Engineer: The target is a lipocalin-like domain-containing protein from Chitinophaga: MKQLVVRTFVTCILLAVTKFSYGFNSADTAFKRLITKEWKLSSYEEKGKKFPPAPQHKEDKMIFYQNNEVKSTDGGKVEYGIWKYDADKKTLTVIDNDSLEETVLKVVKLDEAGCILEYQDPQGGILKMYMLPGKVSSLENK
The starting antibody Fv, numbered sequentially along each chain, is: VH: QVQLVQSGAEVKKPGSSVKVSCKASGGTSNSARDSWVRQAPGQGLEWMGGIYLSDGTTNYAQKFQGRVTITADESTSTAYMELSSLRSEDTAVYYCARRDIKSPLSDFWGQGTLVTVSS VL: DIQMTQSPSSLSASVGDRVTITCRASQSDSSYFNWYQQKPGKAPKLLIYASDLLYSGVPSRFSGSGSGTDFTLTISSLQPEDFATYYCQQASPTGWTFGQGTKVEIK

Predicted complex (target, then binder):
């Protein structure tokens, strides 16, 4: 069912297990400036078809901070992590502060108007997450 | 700002037990995890175990399993480490450390508690 | 049991030198790899977390790198206040493991 796919993708971002470590890369300053805000979930895409979030996920969002913290809301549950960007691979990695699990996302698009992140399912599927800017929180000092 | 304050130094006989406390200033945090680390004179850091303050779940290093008990009192934001059947090689400084999942990875360490085990 | 092996066990260097300390984990099953500095009589202080992220207030001459089982702490230009022992640490939900330490002495 489409609702099943929609409701689990944001959770999968924080629960997927990937053994992955970066050397420090002075990540693209432009990326950091653009990503550090609130991003609200707008739609998913799978196999070329877009669909809206399930009702329990319509308020889902991610807030990225300058100090590499990230806070996500997934079906009303608040989760905390850290983020890293690899400019050579164009990947955004999120590490959950509780489970310490990594989720690696391809950055398909990031500009002032939107953010598209792509998750590669180990079973071979590709799920795209379309996010729109929300409230401006990029100025929070941490 | 969180500060961790540990109980004072102790001198113990072999075969006895010691219980070290670690109190966080500024109250309790249900999202915190506390760890206990010891350091014998001139030696490195050795993790002993830890506790999740949210549900009391403990994990112990295998070396200390059966001798160490870690507990916490959420109402006072205080963790305790008790080490039993003390031996001379248990002479060390004992540190508590706290990490909170809601904040950046924190560097909150207690001042250390010297425990001397001598006959 | 995960074991962490640091190299070297000790070193002497001059102010301004580039210092490199390595750490090898016996297993490749954690991405939460940290570096600590400890001065005599003091608690350890976090320098680098998650392999390569600089902790708040730590001077930029410190950096971390590495992946899998091999990790490196680098001090790009050693300062007199960097005299200390350095520890790598791997964290998982069930426990921590420290390396044996590397003592850095200033000539």

Analyst: None of these binders has been made or tested; all structures and binding effects are predictions.

Engineer: The first trial combines heavy p.Arg33Asn in CDR-H1, light p.Ser28Tyr in CDR-L1 and light p.Asp52Glu in CDR-L2. What happens?

Analyst: It ranks far below the starting design, our baseline, and cannot be placed reliably on the target. Originally, heavy Arg33 has no stable contact, light Ser28 grazes target Lys19, and light Asp52 lies against target Tyr22 and forms a salt bridge with target Lys84. The longer glutamate may misalign that bridge, but no edit is isolated.

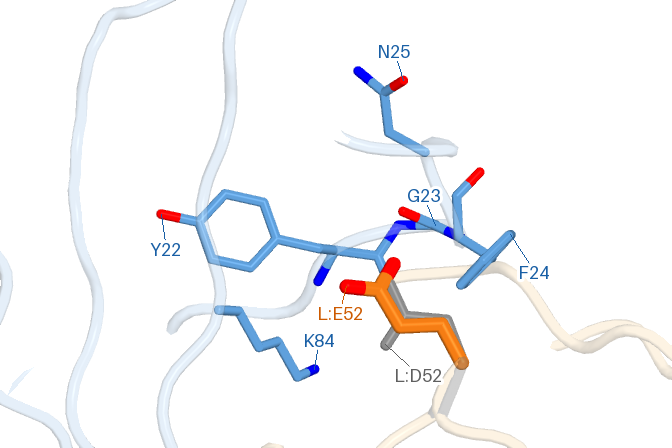
Light p.Asp52Glu near target Tyr22 and Lys84, with the old side chain gray, the new one orange and target residues blue. Each close-up shows one of several predicted models, with close polar atoms joined by dashes; the discussion ignores those that don't recur across predictions.

Engineer: What about heavy p.Arg33Phe with heavy p.Ser103His and p.Pro104Lys in CDR-H3?

Analyst: The calculation strongly disfavors them. In the baseline, heavy Ser103 brushes target Glu69 and Asn97, and heavy Pro104 rests against Glu69. Lysine could in principle pair with that glutamate, but no dependable complex emerges, and the responsible edit is unclear.

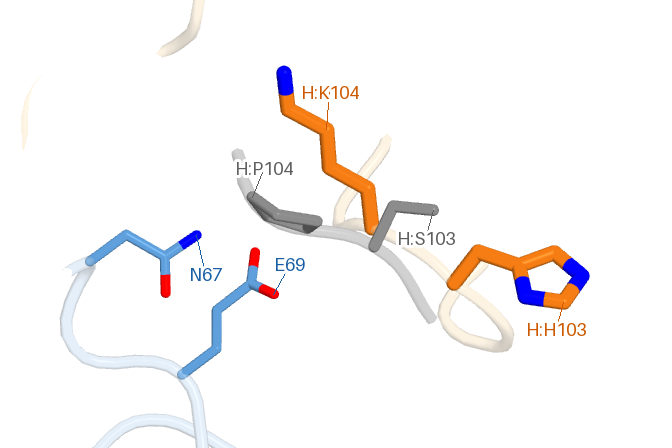
Heavy p.Pro104Lys and p.Ser103His beside target Asn67 and Glu69.

Engineer: And light p.Ser31Tyr in CDR-L1, with light p.Ala50Ile and p.Ser51Val in CDR-L2?

Analyst: They are predicted to impair binding greatly, leaving the docking uncertain. Light Ser31 originally hydrogen-bonds to target Glu102, while light Ala50 makes a backbone hydrogen bond to target Lys84, which light Ser51 skims. Losing the Glu102 bond or crowding Lys84 could be the cause.

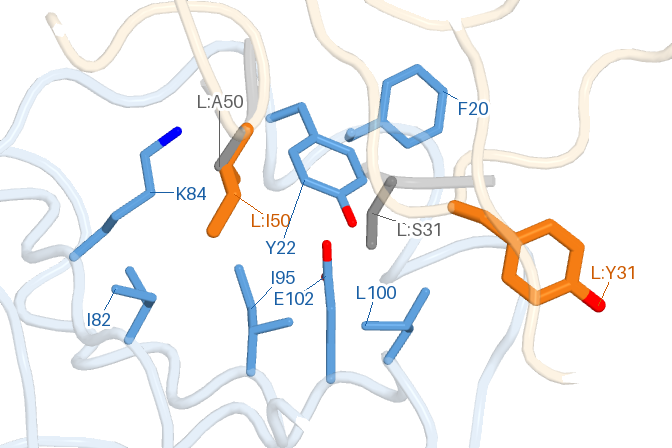
Light p.Ala50Ile and p.Ser31Tyr with target Ile82, Lys84, Ile95 and Glu102.

Engineer: How does heavy p.Lys102Met in CDR-H3 fare alone?

Analyst: It ranks much lower. The lysine lies against target Tyr80, whereas methionine yields no trustworthy placement. Methionine is similarly long and flexible but neutral, which suggests the charge matters, perhaps by attracting the aromatic ring.

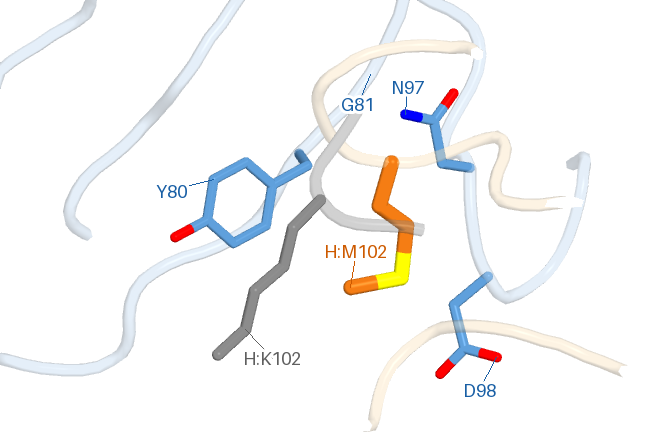
Heavy p.Lys102Met near target Tyr80, Asn97 and Asp98.

Engineer: And heavy p.Lys102Phe?

Analyst: It is heavily disfavored too, with no settled binding geometry. Phenylalanine could conceivably stack with target Tyr80, but a neutral ring apparently cannot replace the lysine.

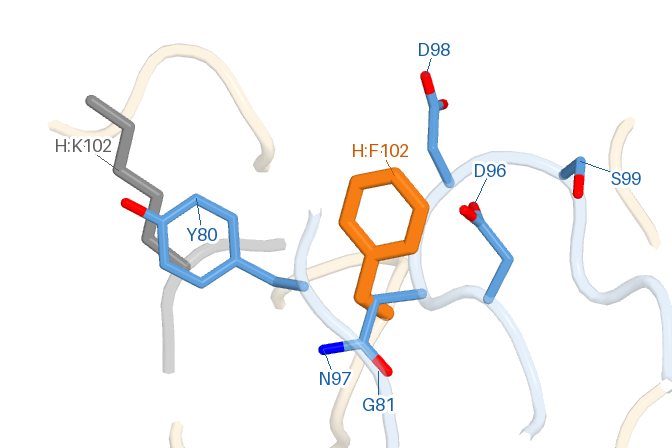
Heavy p.Lys102Phe with target Tyr80, Asp96 and Asp98.

Engineer: What does light p.Ala50Gly do?

Analyst: It is predicted to impair binding severely, and its contacts cannot be assigned. Glycine retains the backbone atoms that bond to target Lys84, so I infer that removing the methyl group loosens the loop or its packing.

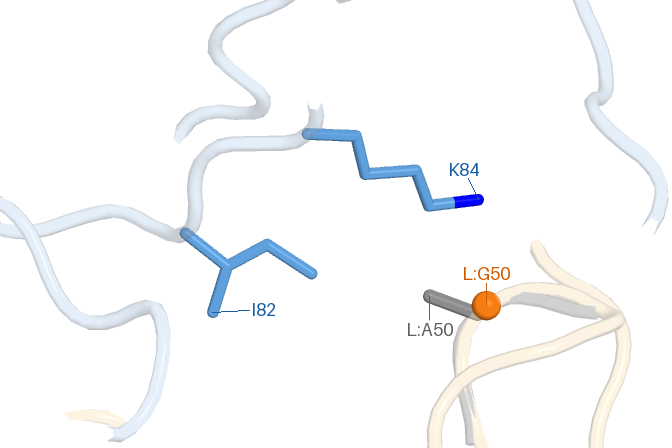
Light p.Ala50Gly beside target Ile82 and Lys84.

Engineer: How about light p.Ala91Leu in CDR-L3?

Analyst: That ranks higher and becomes the baseline. Both alanine and leucine only graze target Leu100, and light Pro93 loses its contact with target Ser99. The contacts do not explain the gain.

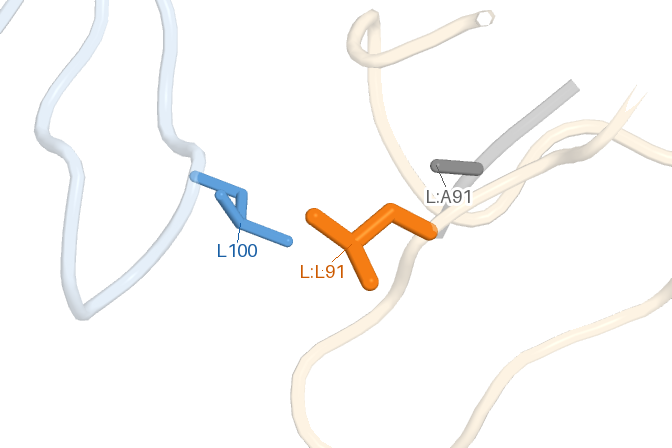
Light p.Ala91Leu near target Leu100.

Engineer: What follows from heavy p.Pro104Tyr?

Analyst: The calculation disfavors it, so proline stays. In this baseline, heavy Pro104 nestles against target Glu69, Ile82 and Asn97. Tyrosine merely brushes Glu69 and Asn97, and the binder shifts, suggesting that the ring is too bulky here.

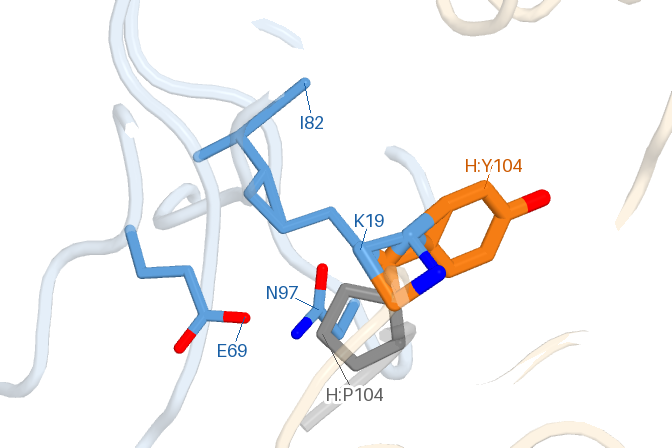
Heavy p.Pro104Tyr with target Glu69, Ile82 and Asn97.

Engineer: And heavy p.Lys102Trp?

Analyst: It ranks far lower. The lysine's contact with target Tyr80 gives way to an unreliable complex. Methionine, phenylalanine and tryptophan differ in shape but all remove the positive charge, a plausible common cause.

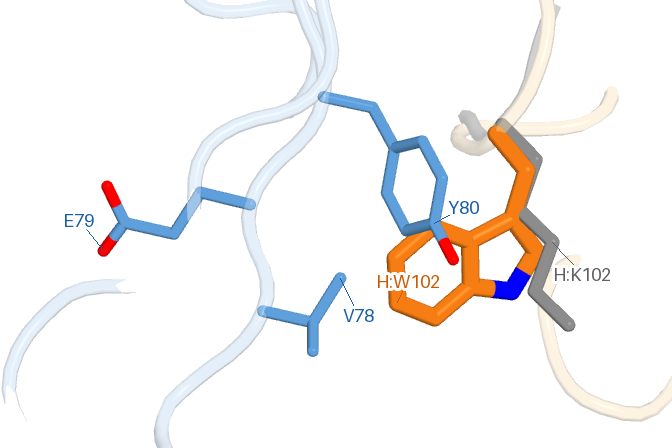
Heavy p.Lys102Trp beside target Val78, Glu79 and Tyr80.

Engineer: How does light p.Ala50Phe compare?

Analyst: It ranks about level, so alanine stays. Phenylalanine keeps the backbone bond to target Lys84 and adds packing against target Ile82, Lys84 and Ile95, without a net predicted benefit. Size alone therefore seems unlikely to explain the earlier trial containing isoleucine here.

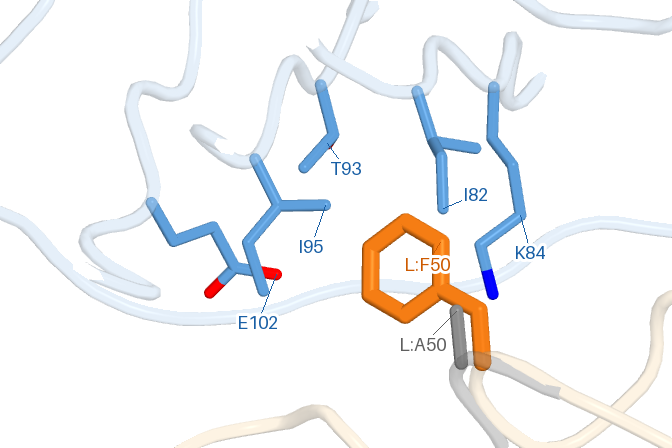
Light p.Ala50Phe among target Ile82, Lys84 and Ile95.

Engineer: What about heavy p.Pro104Val and p.Leu105Tyr in CDR-H3, plus light p.Tyr32Arg in CDR-L1?

Analyst: Together they are predicted to improve binding, and all enter the baseline. Heavy Val104 keeps proline's contacts with target Glu69 and Ile82, drops Asn97, and adds a backbone hydrogen bond to Glu69, plausibly through the amide hydrogen that proline lacks. Heavy Tyr105 preserves leucine's contact with target Asn67, hydrogen-bonds to its backbone and reaches target Glu69.

Light Tyr32 lies against target Ile95 and Leu100; arginine keeps the Leu100 contact and bonds to its backbone, while light Ser31 picks up Ile95. The added hydrogen bonds may explain the gain, but no single edit can be credited.

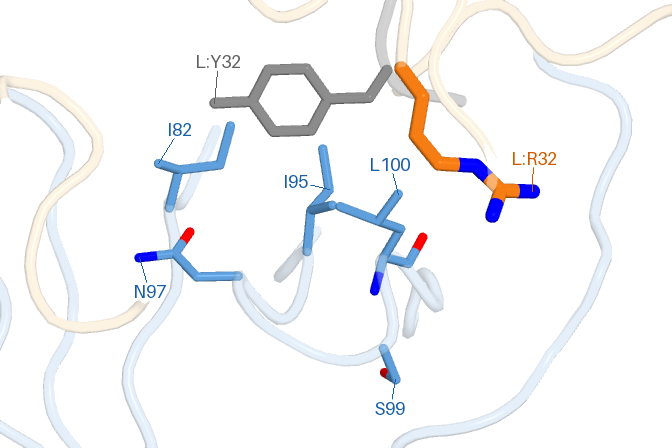
Light p.Tyr32Arg with target Ile95, Asn97 and Leu100.

Engineer: What happens with light p.Asp29Tyr in CDR-L1?

Analyst: Predicted binding is essentially unchanged, and the baseline stands. Neither side chain engages the target consistently. Nearby, light Ser31 gains a backbone hydrogen bond to target Glu102 but loses its contact with target Ile95, possibly an even trade.

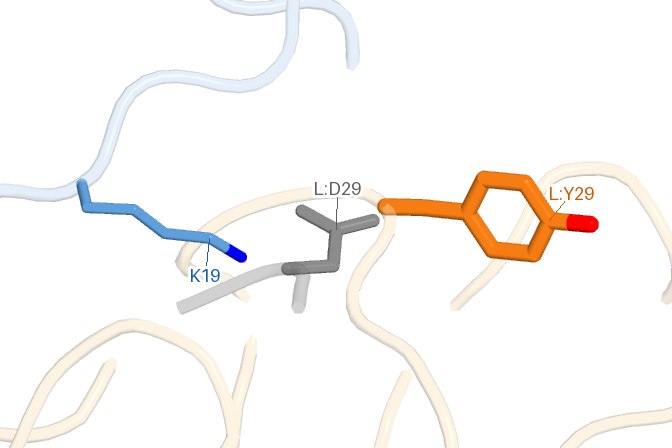
Light p.Asp29Tyr with target Lys19.

Engineer: And light p.Tyr49Leu, in the framework?

Analyst: The calculation favors it, and it joins the baseline. Tyrosine rests against target Ile82, whereas leucine makes no lasting contact, and heavy Ile101 also loses its packing against target Asn97. These losses leave the improvement unexplained.

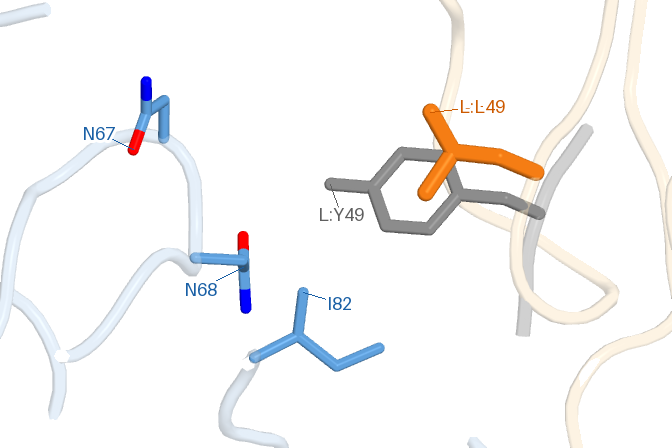
Light p.Tyr49Leu with target Asn67, Asn68 and Ile82.

Engineer: How about heavy p.Asp34Ile in CDR-H1, heavy p.Tyr52Lys in CDR-H2 and light p.Ser92Pro in CDR-L3?

Analyst: The ranking hardly moves, so none is kept. Heavy Lys52 forms a salt bridge with target Asp98, which tyrosine only skims, but light Ser31 loses its hydrogen bond to target Glu102; these effects may cancel. Before and after, heavy position 34 lacks stable contact and light position 92 just grazes target Leu100.

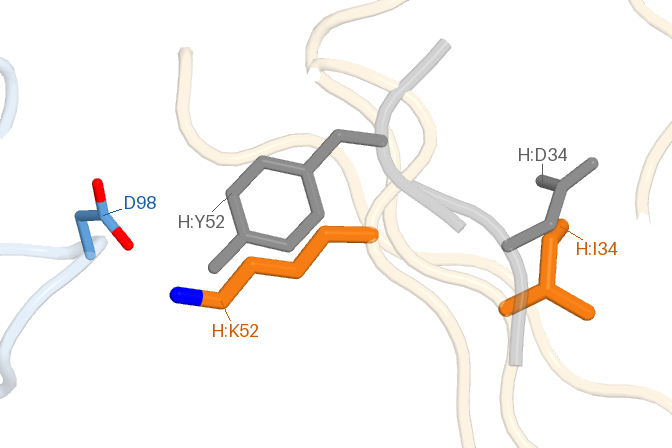
Heavy p.Tyr52Lys and p.Asp34Ile with target Asp98.

Engineer: And heavy p.Asn30Ser in CDR-H1 and p.Asp107Phe in CDR-H3, with light p.Ser92Pro?

Analyst: They rank about the same as the baseline, which stays. Neither heavy position holds the target before or after, and light Pro92 loses serine's faint touch on target Leu100. Heavy Arg99 gains a hydrogen bond to the backbone of target Asn97, without an evident net benefit.

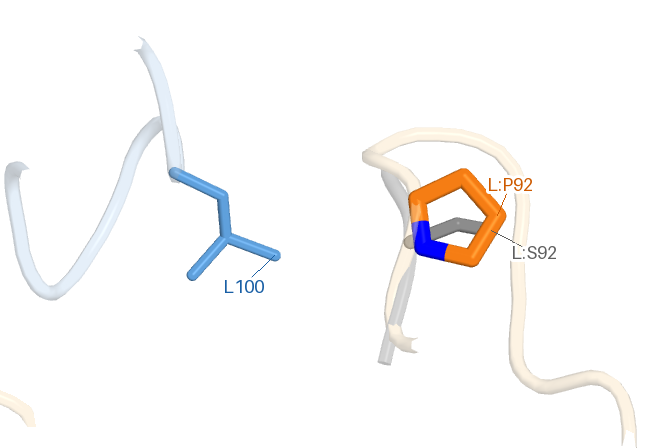
Light p.Ser92Pro with target Leu100.

Engineer: Which design ranks highest overall?

Analyst: The one carrying heavy p.Pro104Val and p.Leu105Tyr with light p.Tyr32Arg, p.Tyr49Leu and p.Ala91Leu. It ranks far above the start, with a confidently predicted interface: VH: QVQLVQSGAEVKKPGSSVKVSCKASGGTSNSARDSWVRQAPGQGLEWMGGIYLSDGTTNYAQKFQGRVTITADESTSTAYMELSSLRSEDTAVYYCARRDIKSVYSDFWGQGTLVTVSS VL: DIQMTQSPSSLSASVGDRVTITCRASQSDSSRFNWYQQKPGKAPKLLILASDLLYSGVPSRFSGSGSGTDFTLTISSLQPEDFATYYCQQLSPTGWTFGQGTKVEIK

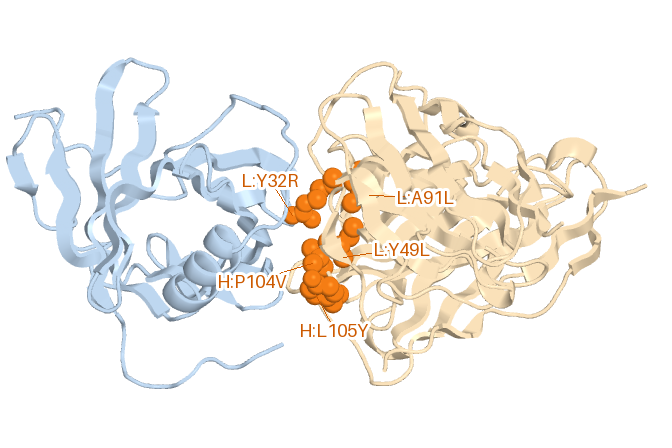
The whole final complex, with the target pale blue, the binder pale orange and side chains that differ from the start as orange spheres.

Engineer: What does this target want from a binder?

Analyst: The predictions favor hydrogen bonds and salt bridges around modest hydrophobic contacts. On the heavy chain, that means Lys102 against target Tyr80, Ser103 and a compact Val104 bonding to target Glu69, and Tyr105 bonding to target Asn67. In the final model, heavy Ile101 holds target Asn97 and Asp98, and heavy Arg33 pairs with Asp98.

On the light chain, they favor Ser31 bonding to target Glu102, and Asp52 and the Ala50 backbone holding target Lys84. Light Arg32 supplies a long hydrogen-bond donor, finally lying along target Ile82 and Leu100 while bonding to target Asn97 and the backbone of Ile95 and Asp96. It is supported only jointly with heavy Val104 and Tyr105. Leucine is favored at light positions 49 and 91, for unclear reasons.

The calculation disfavors neutral hydrophobic residues at heavy 102, tyrosine at heavy 104 and glycine at light 50, and extra contacts alone do not ensure a higher rank.